Refining a nanobody against a Pseudomonas metalloprotease inhibitor

The starting design was a nanobody set against a group of strands and an adjoining loop on an AprI/Inh family metalloprotease inhibitor from the Pseudomonas chlororaphis group. All structures and outcomes described here were computed, not measured.

Target sequence: MTPHTLSCKTATWLLATLTIFYGALTMASSLRLADPSELVGHWQLQQAADPANGCTLDLLQNAALGDGAECLSKWIGEAAVGWFPEPDGIAITGREGSKVIFFSRQKDGLYEARLKSDGLIVLQRAAN

Starting nanobody: EVQLVESGGGLVQAGGSLRLSCVASGIFFEYGMSAWYRQPPGNERDWVATINGDKIFYADSVKGRFTVSRDNAKNTLYLQMNSLEPEDTATYYCWDYYGRIWGQGTLVTVSS

Co-folded model of the target and the binder:
Amino acid sequence: MTPHTLSCKTATWLLATLTIFYGALTMASSLRLADPSELVGHWQLQQAADPANGCTLDLLQNAALGDGAECLSKWIGEAAVGWFPEPDGIAITGREGSKVIFFSRQKDGLYEARLKSDGLIVLQRAAN
Amino acid sequence: EVQLVESGGGLVQAGGSLRLSCVASGIFFEYGMSAWYRQPPGNERDWVATINGDKIFYADSVKGRFTVSRDNAKNTLYLQMNSLEPEDTATYYCWDYYGRIWGQGTLVTVSS
């Protein structure tokens, strides 16, 4: 084994590592990861199949759900207690910390998710 | 101010057709979420259909018989009701998310 085989492979590895790192940052920017402060606040939840009987959902600064958590929990059939941003979406978490539903971003302030029943639910920014 | 005005209701024989209209001011249907509901006599208001952008959803009881469409130039939603049954007798309402308001309703009576 020669002493300079590592230098060529090390350089290739470092370039590949940097490329993966830059690629990951570029993909995160392309997939738009929202800052939590952009998402904190009051939202409206509607089921497409009865939009006039929606509820609010509060996304709190401490990553908990406030008002509306029980409403969402009824619709999804399991506890919804927390949230965090993901690329191009908002994940809702249950009591055990696992993702229980994912709201996909359609545009700024408009997110959609599918229930297990295939029903569509819409999460939109509320005024104030 | 957001305002919704429904029209096109009337008396029709079973098996017949009617087309309802909902004209809006103060909002644009093209970019919003709106719905048709109906309230049968002596009963609660029931959901009929929803339009959100280009996506349209129907209650099972009307699927295949009713069609929602939108004329963006006239800012008008339509409900085309075909194969009407006496159970479709109701006051039909338009609802919109932005105004969170109802129109005044238009009565549809389906006779045997």

Residues are numbered sequentially along each chain, not by an antibody scheme. The binder's Ala35, Tyr37, Trp47, Thr50, Trp95 and Trp102 surrounded the target's loop from Ala48 to Ala52. Its Met33, Phe57 and Tyr97 reached the strands, and its Lys55 formed a salt bridge with target Glu112. Each candidate was made from, and compared with, the best design so far, called the incumbent.

1. Glutamate in place of Thr50, with histidine in place of Trp95, was predicted to impair binding. Thr50 had hydrogen-bonded to the backbone of target Ala48, and both original residues had touched target Pro51. The candidate had no reliable pose, and neither swap could be blamed alone.

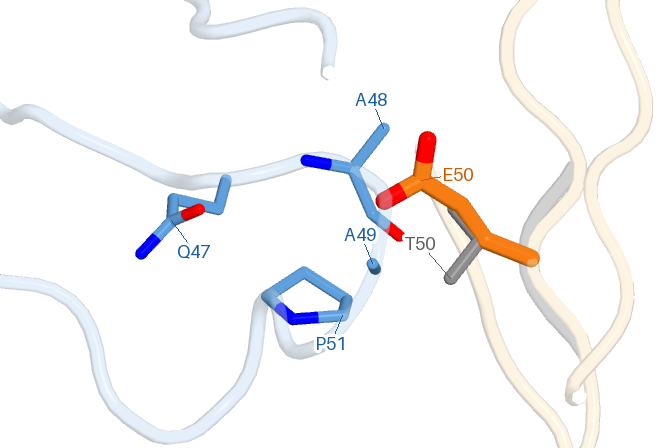
Glutamate in place of Thr50, overlaid on the earlier pose near target Ala48 and Pro51, with the old side chain gray, the new one orange and target residues blue. The close-ups each come from a single predicted structure, whose polar contacts are dashed; the description keeps to bonds found in a majority of the models.

2. Leucine in place of Ala35 in CDR1 was expected to hurt. The alanine's methyl group had rested on target Pro51. Leucine left the pose uncertain, perhaps because it needed more room than the loop allowed.

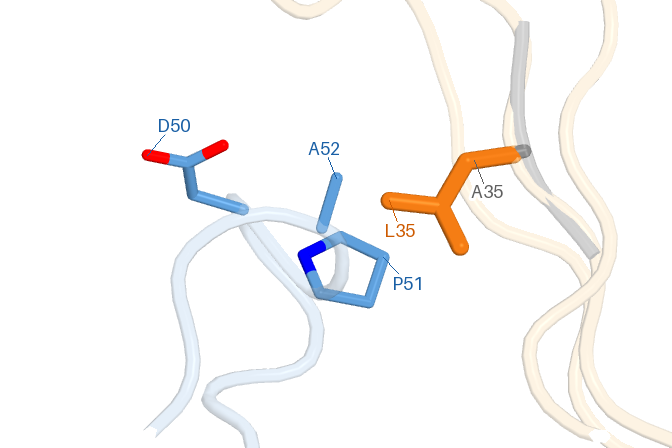
Leucine in place of Ala35, overlaid on the earlier pose beside target Asp50, Pro51 and Ala52.

3. With valine in place of Thr50 and leucine in place of Trp95, predicted affinity decreased. Valine lacks the hydroxyl that threonine can offer the target's Ala48 backbone, and leucine covers less surface than tryptophan. Either loss might explain why no dependable pose emerged.

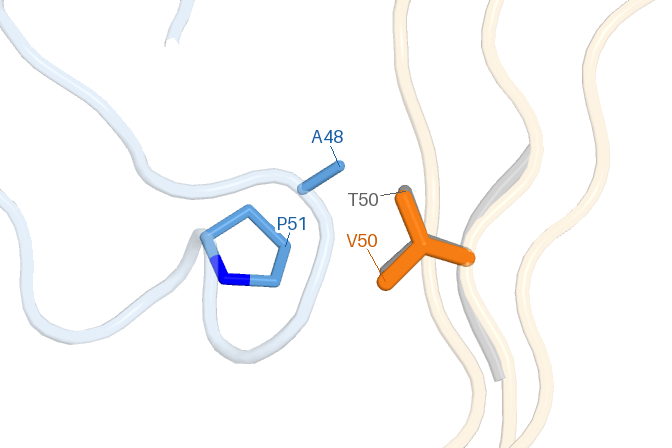
Valine in place of Thr50, overlaid on the earlier pose near target Ala48 and Pro51.

4. Glutamine in place of Arg100 in CDR3 was predicted to improve binding. Arginine had only grazed target Gln44, and glutamine made no lasting contact, but binder Tyr97 gained a hydrogen bond to the backbone of target Arg125. The benefit may have been indirect. This candidate became the incumbent.

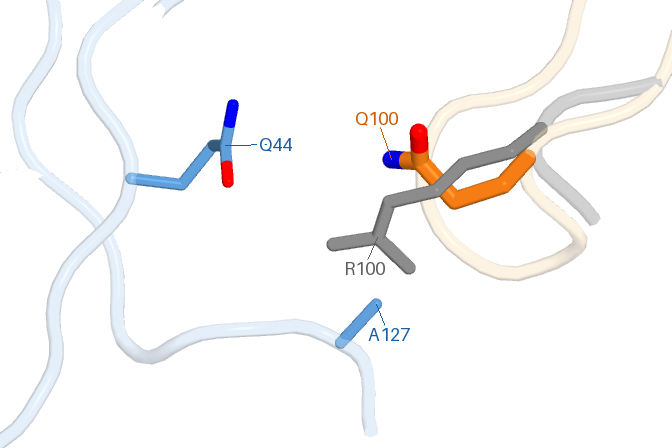
Glutamine in place of Arg100, with target Gln44 and Ala127.

5. Valine in place of Trp95 in CDR3 was predicted to destabilize the complex severely. The broad indole ring had lain against target Pro51 and Ala52. Valine probably could not cover that surface, and the nanobody could not be placed with confidence.

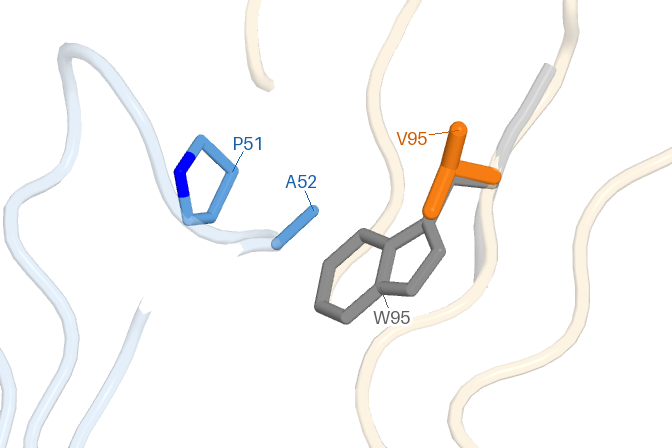
Valine in place of Trp95, overlaid on the earlier pose beside target Pro51 and Ala52.

6. Phenylalanine in place of Met33 in CDR1 was expected to make a much weaker binder. Both side chains touched target Gln46, Pro51 and Val122, so the contacts did not explain the drop. A bulky, rigid ring may have fitted poorly there.

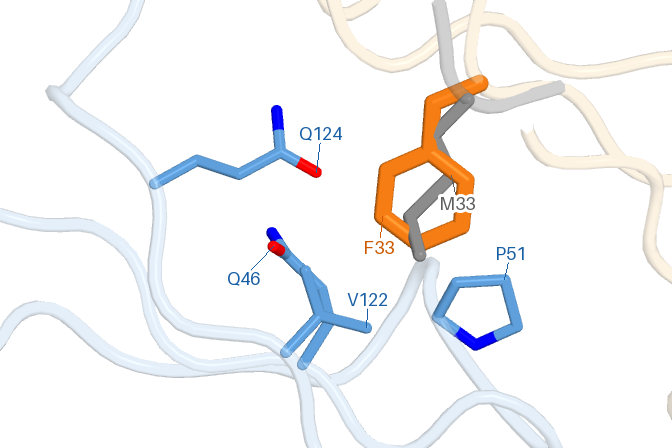
Phenylalanine in place of Met33, among target Gln46, Pro51, Val122 and Gln124.

7. Arginine in place of Tyr98 in CDR3 left predicted affinity about the same. Each merely brushed target Ala127. Small shifts elsewhere, including a new hydrogen bond from binder Asn52 to target Glu112, brought no net gain, and the incumbent stayed.

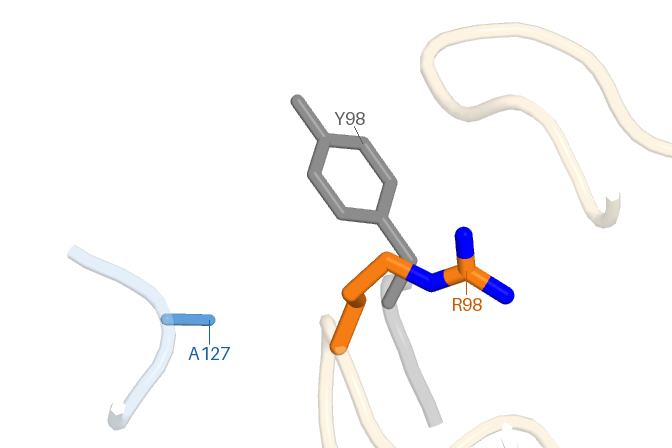
Arginine in place of Tyr98, near target Ala127.

8. Tyrosine in place of Met33 was predicted to impair binding greatly. Methionine's contacts with target Gln46, Pro51 and Val122 gave way to an unresolved pose. Together with the phenylalanine result, this suggested too little room for an aromatic ring.

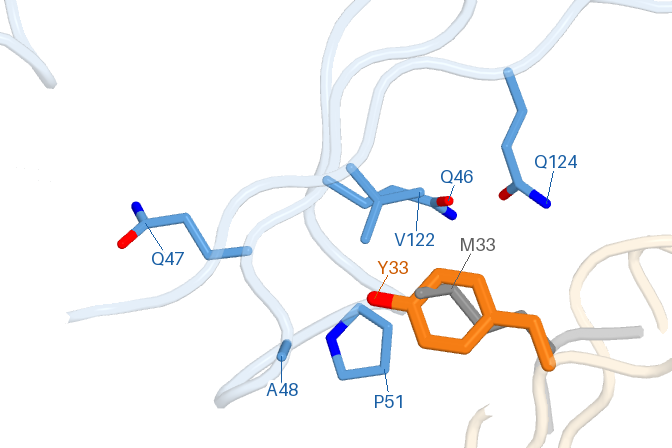
Tyrosine in place of Met33, with nearby target residues including Gln46, Pro51 and Val122.

9. Serine in place of Tyr97 in CDR3 was expected to help. Tyrosine had spread across target Gln44, Gln46, Gln124 and Ala127, with hydrogen bonds to the backbone of Arg125 and Ala127. Serine instead hydrogen-bonded to Gln46, while binder Tyr37 gained packing against target Asp50. A small polar residue may have suited this glutamine-rich patch better, and the swap was kept.

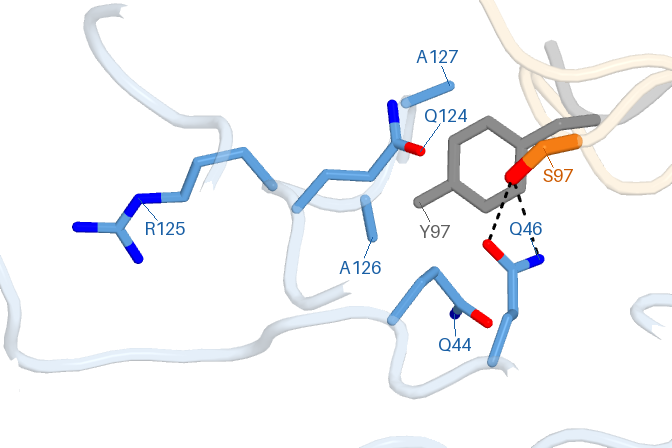
Serine in place of Tyr97, facing target Gln44, Gln46 and Gln124 through Ala127.

10. Asparagine in place of Gly99 in CDR3 was expected to make little difference. Glycine had scarcely reached target Ala127, and asparagine found no stable partner. The incumbent was retained.

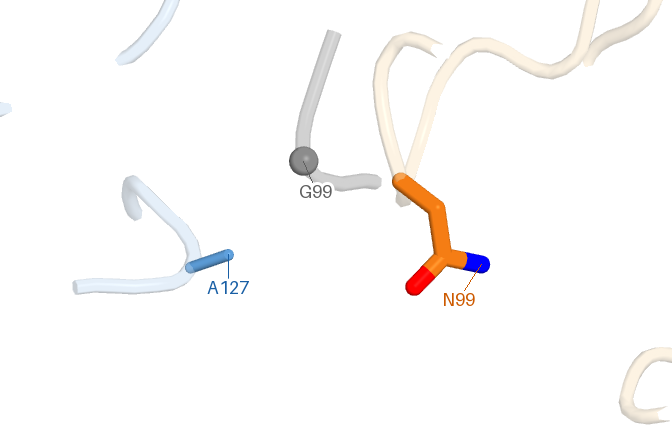
Asparagine in place of Gly99, near target Ala127.

11. With isoleucine in place of Trp95, predicted affinity decreased sharply. Isoleucine still touched target Ala52 but lost Pro51, as did binder Ala35. New contacts from binder Ser97 and Tyr98 did not compensate. Like valine, isoleucine seemed too small to stand in for the indole.

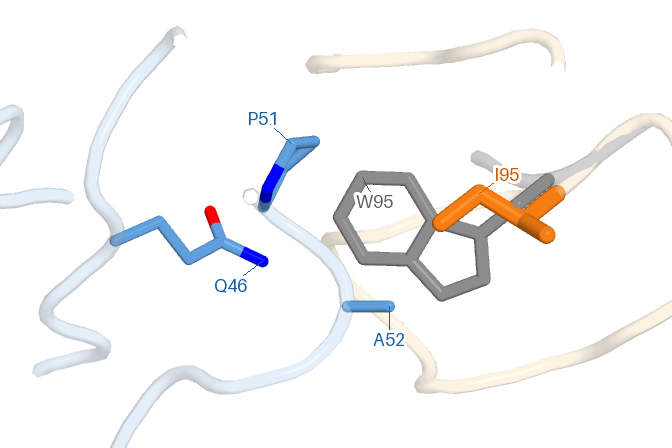
Isoleucine in place of Trp95, with target Gln46, Pro51 and Ala52.

12. Phenylalanine in place of both Asn52 in CDR2 and Tyr98 in CDR3 was predicted to stabilize the complex. Asn52 had hardly met the target, whereas Phe52 settled against the nonpolar Leu110 and Val122. Phe98 lost tyrosine's contact with target Ala127. The new hydrophobic packing was a plausible cause, though neither swap was tested alone. Both were carried forward.

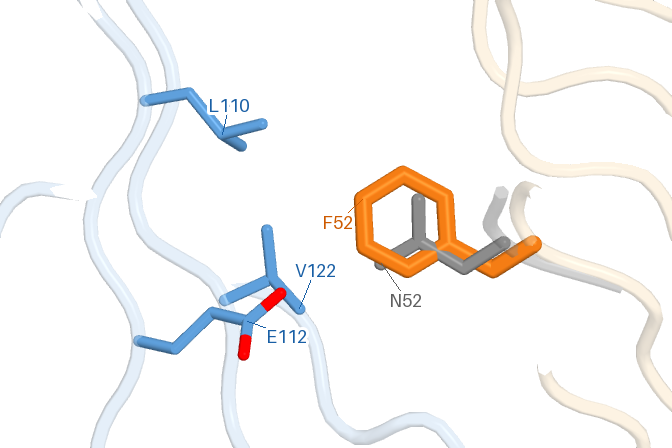
Phenylalanine in place of Asn52, with target Leu110, Glu112 and Val122.

13. Phenylalanine in place of Lys55 in CDR2 was expected to give a weaker binder. The salt bridge to target Glu112 disappeared, and the uncharged ring made no steady contact in return, which probably explained the decline.

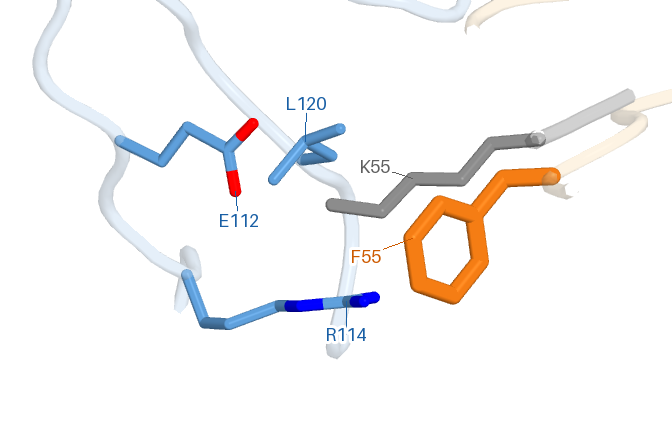
Phenylalanine in place of Lys55, near target Glu112, Arg114 and Leu120.

14. With proline in place of Met33, predicted affinity increased. Proline kept the contact with target Val122 but gave up Gln46 and Pro51. Meanwhile, binder Ser97 gained a hydrogen bond to target Gln124, and binder Gln100 packed against Gln44 and hydrogen-bonded to Gln46. The compact residue may have let CDR3 settle closer. This became the incumbent.

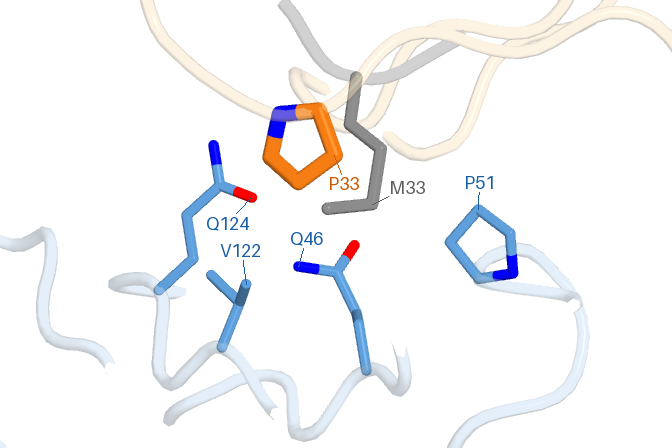
Proline in place of Met33, with target Gln46, Pro51, Val122 and Gln124.

15. Alanine in place of both Pro33 and Phe52 was expected to hurt badly. Phe52 had by now been covering target Leu110, Glu112, Leu120 and Val122, while its replacement only skimmed Leu110. Ala33 traded packing on Val122 for a backbone hydrogen bond to target Gln124, and binder Gln100 lost its bond to Gln46. Lost hydrophobic cover was a likely reason, but the swaps could not be separated.

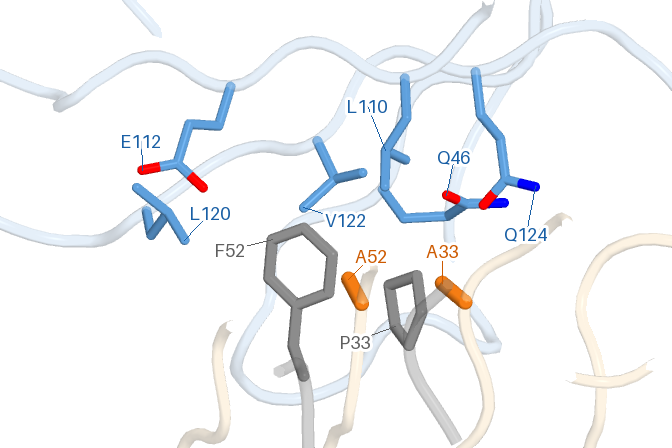
Alanine in place of Phe52 and Pro33, with target residues including Leu110, Leu120, Val122 and Gln124.

16. Phenylalanine in place of Tyr31 in CDR1 had essentially no effect on predicted binding. Either ring lay just within reach of target Lys107, Leu110 and Gln124, so the hydroxyl appeared dispensable. Tyrosine stayed.

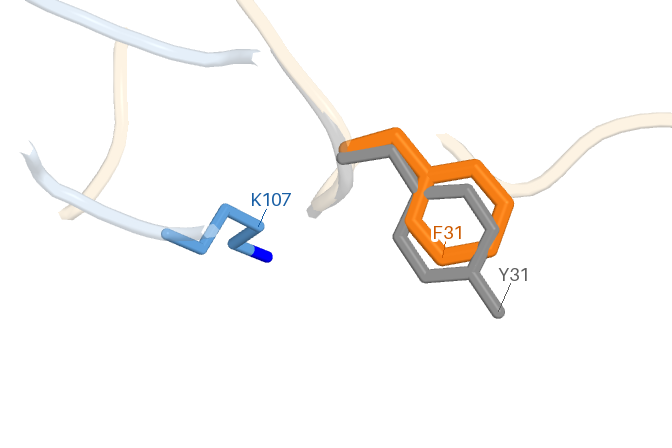
Phenylalanine in place of Tyr31, near target Lys107.

17. Glycine in place of Ala35 was predicted to destabilize the complex greatly. It removed the methyl group that had met target Pro51 and may have loosened the backbone, and no trustworthy pose remained. Since leucine had also fared worse, the site appeared to need alanine's size.

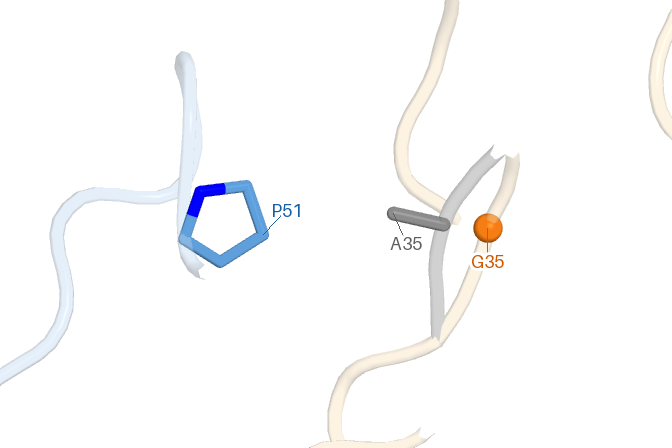
Glycine in place of Ala35, overlaid on the earlier pose beside target Pro51.

18. Lysine in place of Tyr31, with methionine in place of Thr50, was expected to yield a far weaker binder. Lysine put a positive charge near target Lys107, and methionine lacked threonine's hydroxyl for bonding to the target's Ala48 backbone. The pose was uncertain, and either swap could have been responsible.

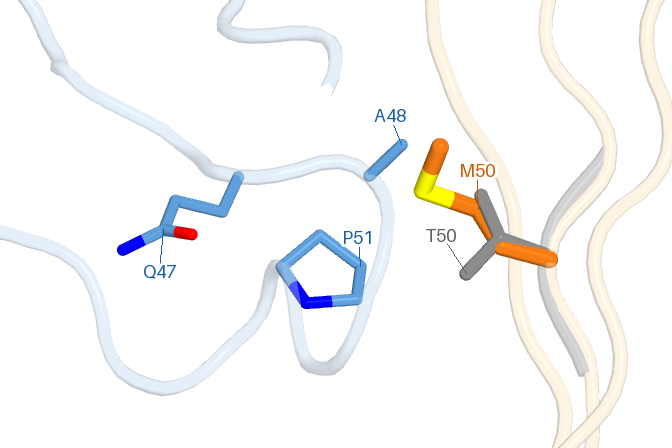
Methionine in place of Thr50, overlaid on the earlier pose near target Gln47, Ala48 and Pro51.

The best design was candidate 14, carrying Pro33, Phe52, Ser97, Phe98 and Gln100. It had a confidently modelled interface and was expected to be a much stronger binder than the start.

Final nanobody: EVQLVESGGGLVQAGGSLRLSCVASGIFFEYGPSAWYRQPPGNERDWVATIFGDKIFYADSVKGRFTVSRDNAKNTLYLQMNSLEPEDTATYYCWDSFGQIWGQGTLVTVSS

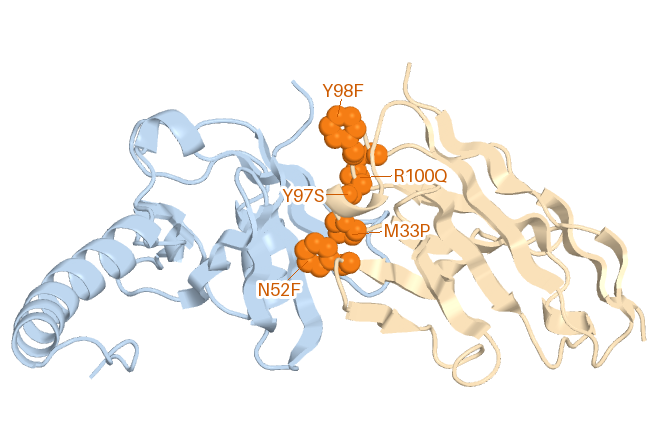
The final complex, with the target pale blue, the binder pale orange and side chains that differ from the start as orange spheres.

Around the target's Ala48 to Ala52 loop, the predictions favored a close fit, with the binder's broad Trp95 and small Ala35 against Pro51. Binder Tyr37, Trp47, Phe57 and Trp102 supported that fit but were never varied. Binder Thr50 kept its hydrogen bond to the loop's backbone, and every candidate replacing it fared worse, though always alongside another swap.

On the strands, the predictions favored compact proline at binder position 33, a positive Lys55 opposite target Glu112, and polar Ser97 and Gln100 facing the target's glutamines. The hydrophobic Phe52 also appeared to suit the patch formed by target Leu110, Leu120 and Val122. Binder positions 31, 98 and 99 tolerated the single swaps tried. The predictions argued against aromatic rings at binder position 33, smaller aliphatic residues at 95, resizing Ala35 in either direction, and giving up the salt bridge.